Researcher: The target is arsenate reductase (glutaredoxin) from Elizabethkingia sp. JS20170427COW: MKAQLLHNTRCSKSRAAVEYLDSKKVDFEIIHLLKEPLTLEELRAVVEKLKIKPSELIRKTDALFKDNFAGQNLAEEDYLKIMQENPSLIQRPILVIEDQAEIGRPLENFDRIL

The starting design is an 82-residue minibinder: GPDDEDNEAAVYAAEREAAKGSKEEQRMYKEYRKMIDDMLIMIYEMMHMLRKMMHEVEKGSFMWRMMKRELMMLDMMEKMLP

Where do they meet?

Modeller: The binder's first helix lies against target R10 and the patch of A63, L64 and D67. Its second runs from target R10 and K35, past H32 and R15, to D22. All structures and outcomes here are computed predictions, not measurements.

Researcher: Imagine the starting design with only D37R. How would its affinity compare?

Modeller: Predicted affinity is lower. Binder D37, in the second helix, forms a salt bridge with target R10. Arginine would bring like charges together, which may explain why no reliable binding arrangement emerges.

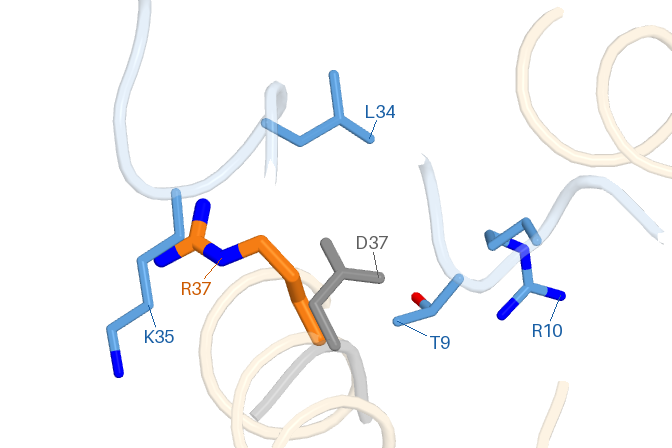
D37R near target T9, R10, L34 and K35, with the old side chain gray, the new one orange and target residues blue. Only one of the repeated predictions is pictured each time, with dashes for its possible hydrogen bonds; the text counts only contacts that most of the models share.

Researcher: Would L40K help or hurt?

Modeller: Neither, in the prediction. Leucine and lysine at this second-helix position both rest against target T9, so lysine's hydrocarbon stem probably substitutes adequately. The starting design remains the running best.

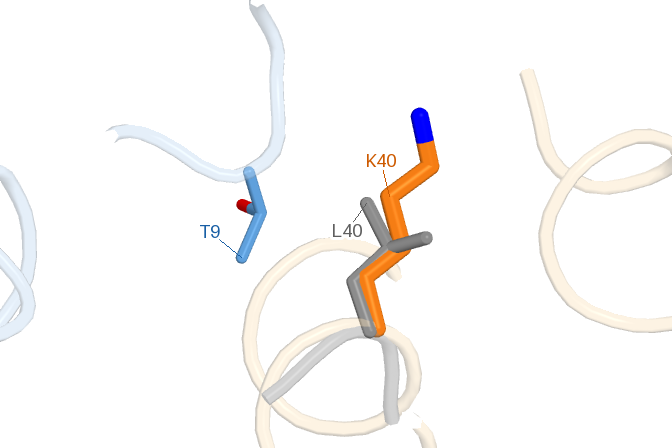
L40K beside target T9.

Researcher: Is V11L+E15T+D38K an improvement?

Modeller: No, a predicted regression. Binder V11 leans on target R10, E15 grazes it, and D38 pairs with target K35. The mutant cannot be placed with confidence. Charge reversal beside K35 is a plausible cause, though no mutation is isolated.

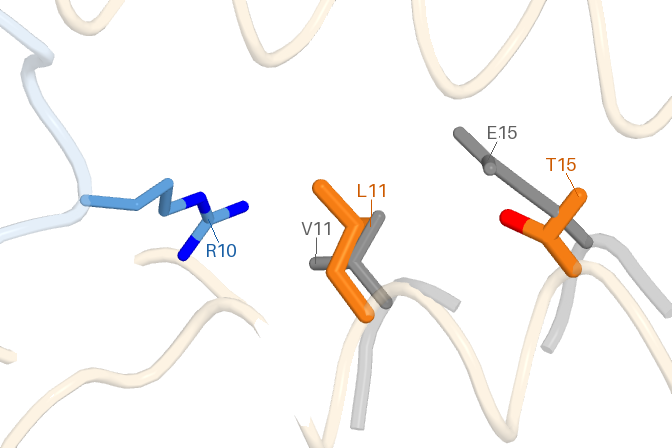
V11L and E15T around target R10.

Researcher: Which direction does affinity move with D3T+E45I+H48L?

Modeller: Downward, as modelled. Binder D3 only brushes target S12, but E45 hydrogen-bonds to target H32, and H48 to target D22 while nestling against V18, F28 and I30. The hydrophobic replacements cannot make those bonds, perhaps why the complex becomes uncertain.

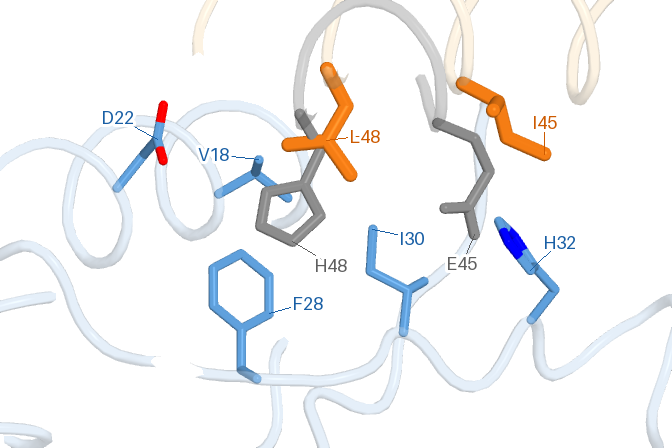
H48L and E45I with target V18, D22, F28, I30 and H32.

Researcher: Tell me what V11P does to affinity.

Modeller: It lowers predicted affinity. Valine contacts target R10, whereas the proline design has no dependable placement. Proline lacks a backbone amide hydrogen and probably disturbs the first helix.

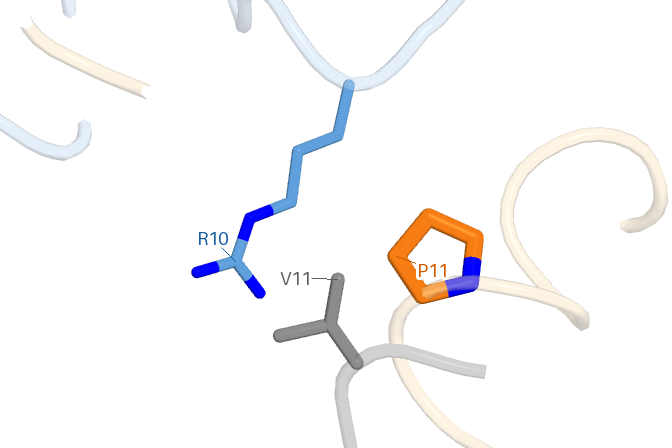
V11P beside target R10.

Researcher: Is L40N neutral for binding?

Modeller: Yes, it is predicted to be neutral. Asparagine keeps the contact with target T9, suggesting that this position does not need a hydrophobic residue.

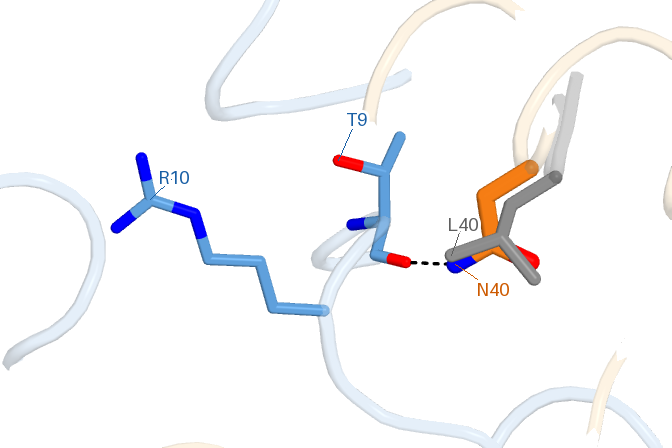
L40N near target T9 and R10.

Researcher: How would a version differing only by Y12I compare?

Modeller: Its computed affinity is lower. Binder Y12, in the first helix, covers target A63, L64 and D67 and hydrogen-bonds to D67. Isoleucine yields no trustworthy arrangement, possibly because it offers neither a ring nor a polar group.

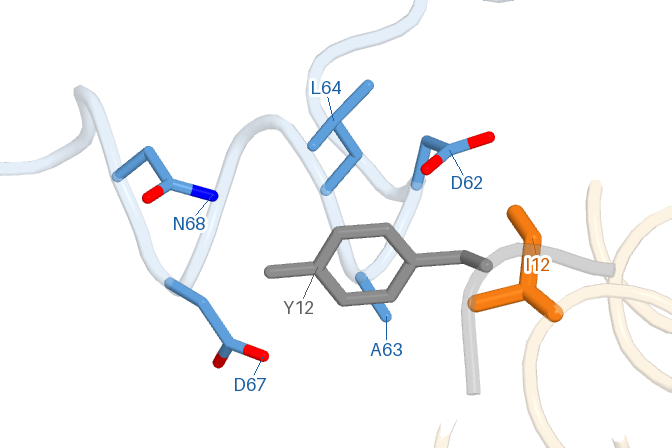
Y12I facing target D62, A63, L64, D67 and N68.

Researcher: Would Y44V help or hurt?

Modeller: It is predicted to help greatly. In the second helix, tyrosine contacts target H7, T9 and R15, and valine keeps H7 and R15. The contacts alone don't explain the gain, though a smaller side chain may let the helix settle better. This design becomes the running best.

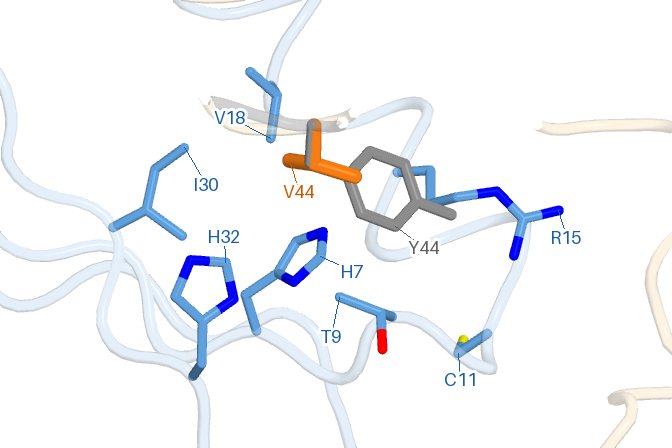
Y44V among target H7, T9, C11, R15, V18, I30 and H32.

Researcher: Does adding D3P improve binding?

Modeller: No, predicted binding is neither better nor worse. Binder D3, in the opening loop, only skims target S12, and proline makes no lasting contact, so apparently little is at stake.

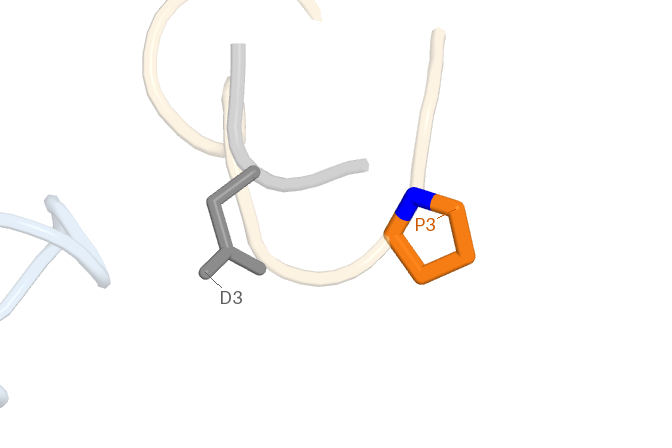
D3P, with the old binder laid onto the new pose and no target residue close enough to draw.

Researcher: Which way does affinity go with D6V+V44S+E78Y?

Modeller: Sharply downward, in the prediction. In the running best, binder D6 touches target C11 and forms salt bridges with R59 and R92, all of which valine loses. Serine at 44 makes only glancing contacts. In the third helix, E78Y trades a salt bridge with target R15 for a backbone hydrogen bond. Binder D4 gains a bridge to target R105, but any of the losses could outweigh it.

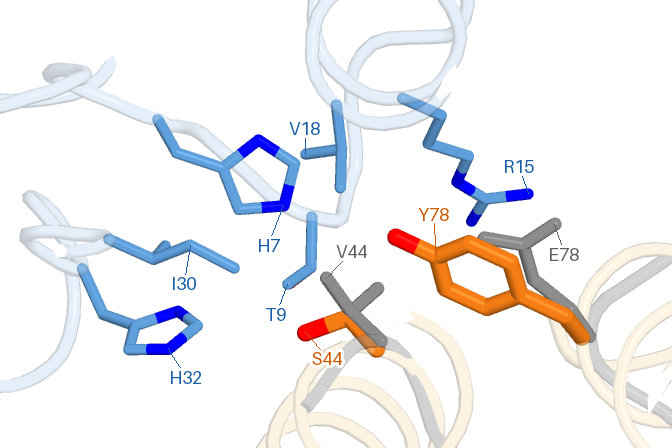
V44S and E78Y with target H7, T9, R15, V18, I30 and H32.

Researcher: What does D3E+Y12E+M66F do to affinity?

Modeller: It lowers modelled affinity. Glutamate at 12 gives up tyrosine's hold on target A63, L64, D67 and N68 and sits near the similarly charged target D62. Binder R16 also loses its bridge to D67. Neither of the other new residues steadily touches the target, so Y12E is the likeliest cause, although it is not isolated.

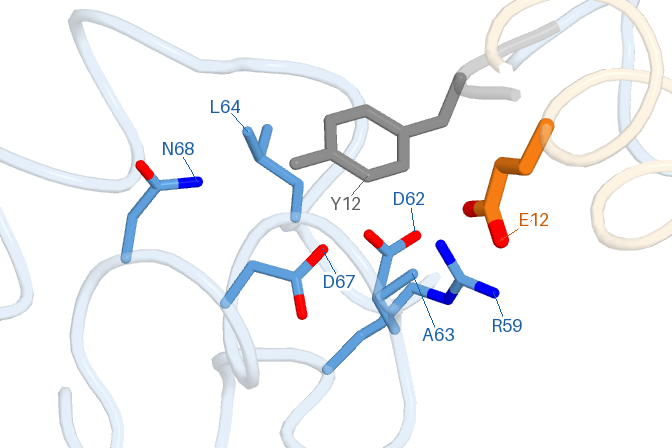
Y12E near target R59, D62, A63, L64, D67 and N68.

Researcher: Is R33I a neutral mutation?

Modeller: Yes, as computed. It removes a second-helix positive charge near target R10, leaving an isoleucine that scarcely reaches it. That apparent repulsion seems to cost little.

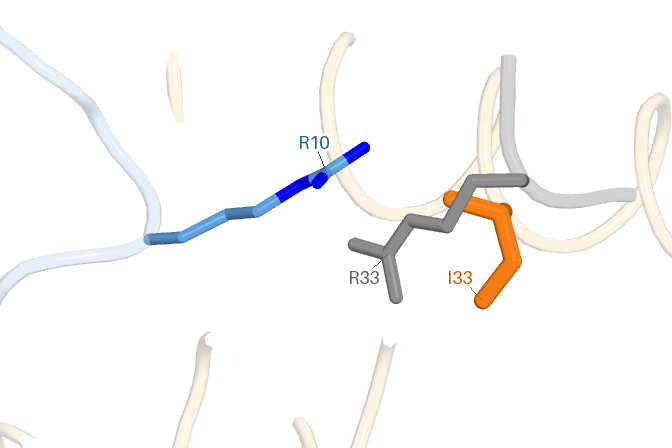
R33I beside target R10.

Researcher: Suppose only H48R is added to the running best. How does affinity compare?

Modeller: It is expected to be lower. Arginine keeps histidine's contacts with target V18, F28 and I30 and forms a salt bridge with D22. However, binder V44 loses its packing against target H7 and R15, as does binder E45 against target H32. The longer side chain may unseat its neighbours.

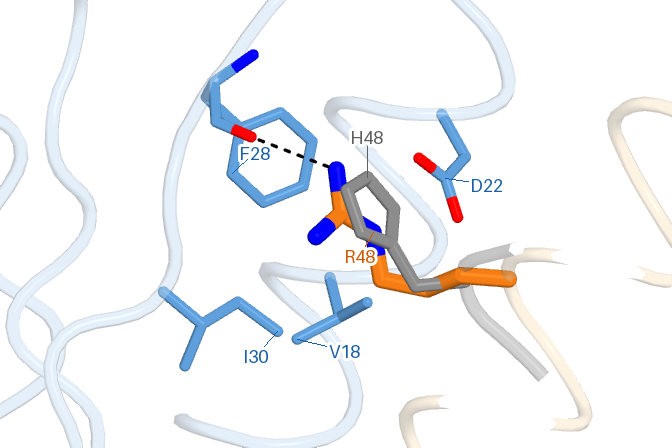
H48R with target V18, D22, F28 and I30.

Researcher: Would I41K+R51W+H55K help or hurt?

Modeller: It hurts predicted binding badly. Along the second helix, I41 sits against target T9, H32 and K35, R51 bridges to target D22, and H55 meets D22's backbone and target K25. The mutant finds no convincing placement. Lysines near target lysines and a lost salt bridge could all contribute.

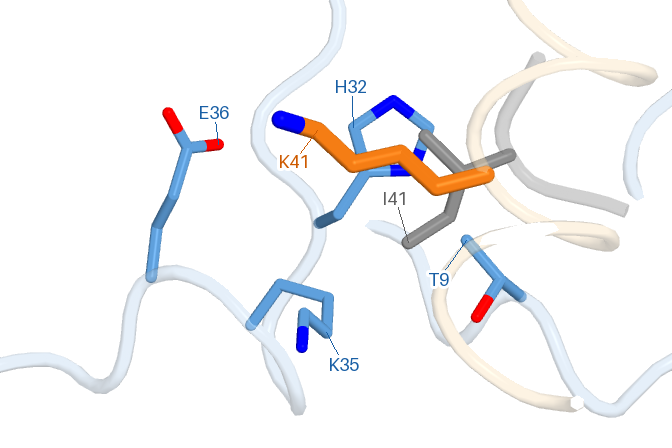
I41K near target T9, H32, K35 and E36.

Researcher: Does R51H represent an improvement?

Modeller: No, a modelled regression. Histidine still touches target D22 but loses arginine's salt bridge there and its contact with E19. Binder V44 also parts from target R15. Reach and positive charge probably both matter at this acidic patch.

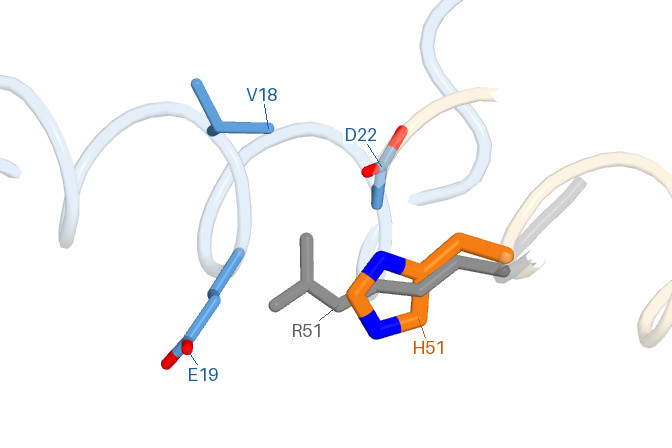
R51H facing target V18, E19 and D22.

Researcher: Where does affinity move with N7D+Y12H+I41D?

Modeller: Predicted affinity stays put. The binder shifts, and its D7 hydrogen-bonds to target S12 instead of R10's backbone, while its H12 leaves the tyrosine's patch to bond with target D62. Binder D41 keeps isoleucine's neighbours, adding hydrogen bonds to target T9 and H32 and a salt bridge with K35. Elsewhere, binder D4 gains target R105 and binder V11 loses R10. Gains and losses may cancel, and the design is not carried forward.

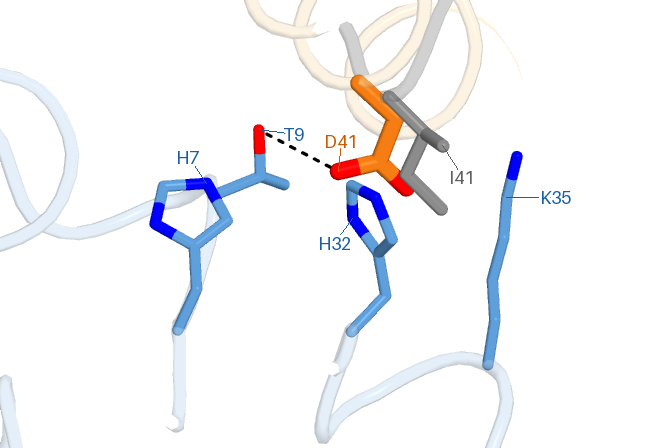
I41D among target H7, T9, H32 and K35.

Researcher: Tell me what L40I does.

Modeller: It leaves computed affinity about unchanged. Isoleucine lies against target T9 as leucine does, again suggesting a tolerant position. The running best still carries only Y44V.

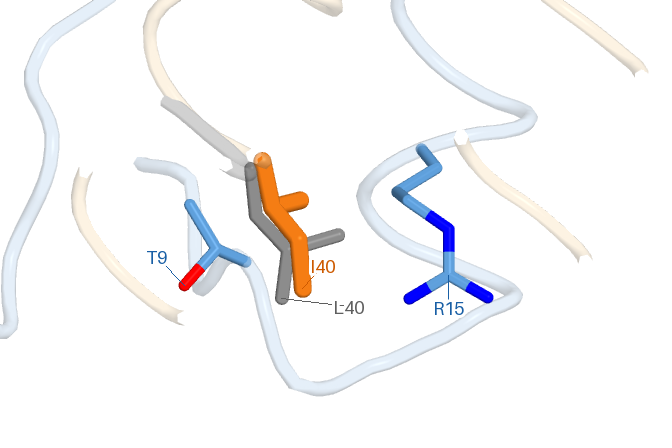
L40I near target T9 and R15.

Researcher: Is L40K+H55N+G60D neutral?

Modeller: No, it is predicted to be beneficial, and all three mutations are kept. Binder K40 still meets target T9, and N55, like histidine, bonds to target D22's backbone and touches K25. Binder loop position 60 has no stable contact before or after. These contacts don't explain the gain, and although L40K was neutral in the starting design, no single mutation can take the credit here.

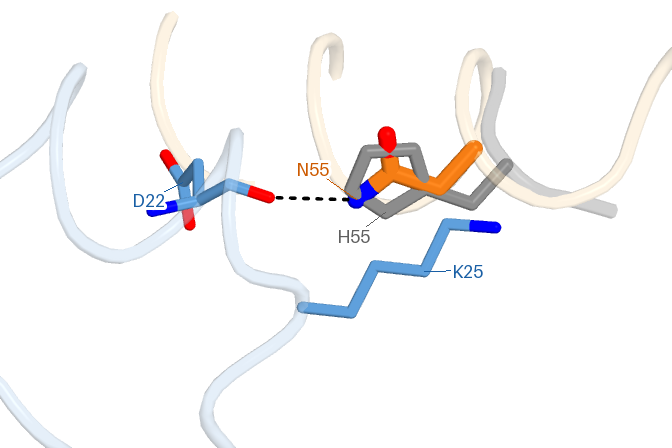
H55N beside target D22 and K25.

Researcher: Which design is best overall?

Modeller: Y44V+L40K+H55N+G60D, predicted to bind far better than the start, with a confidently modelled interface: GPDDEDNEAAVYAAEREAAKGSKEEQRMYKEYRKMIDDMKIMIVEMMHMLRKMMNEVEKDSFMWRMMKRELMMLDMMEKMLP

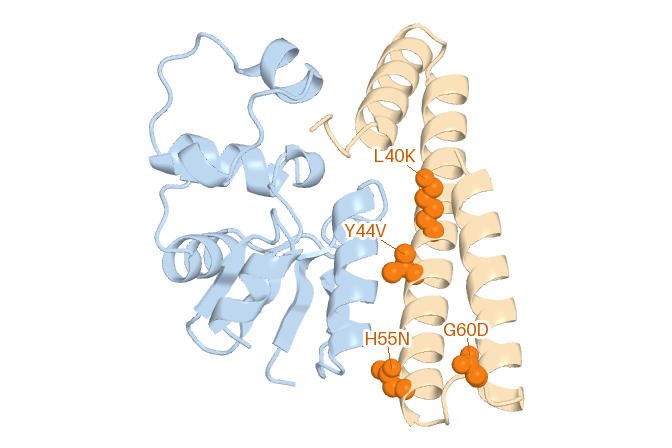
The final complex, with the target pale blue, the binder pale orange and side chains that differ from the start as orange spheres.

Researcher: What does this target want from a binder?

Modeller: The predictions favor a second helix with a compact hydrophobic residue at 44, against target H7 and R15. They prefer histidine to arginine at 48, over target V18, F28 and I30, and arginine to histidine at 51, beside target E19 and D22. On the first helix, they favor tyrosine at 12, though histidine there and aspartate in place of I41 are tolerated alongside N7D.

Around these, the favored design matches charges: binder D37, D38 and E78 face target R10, K35 and R15, respectively, and binder R16 faces target D67. Of those, only D37 is examined alone. Binder positions 3, 33 and 40 appear permissive.

The predictions argue against positive charge at 37, proline at 11 and tyrosine's bulk at 44. Less certainly, because the evidence comes from combined mutations, they also disfavor lysine at 38 or 41, glutamate at 12 and serine at 44.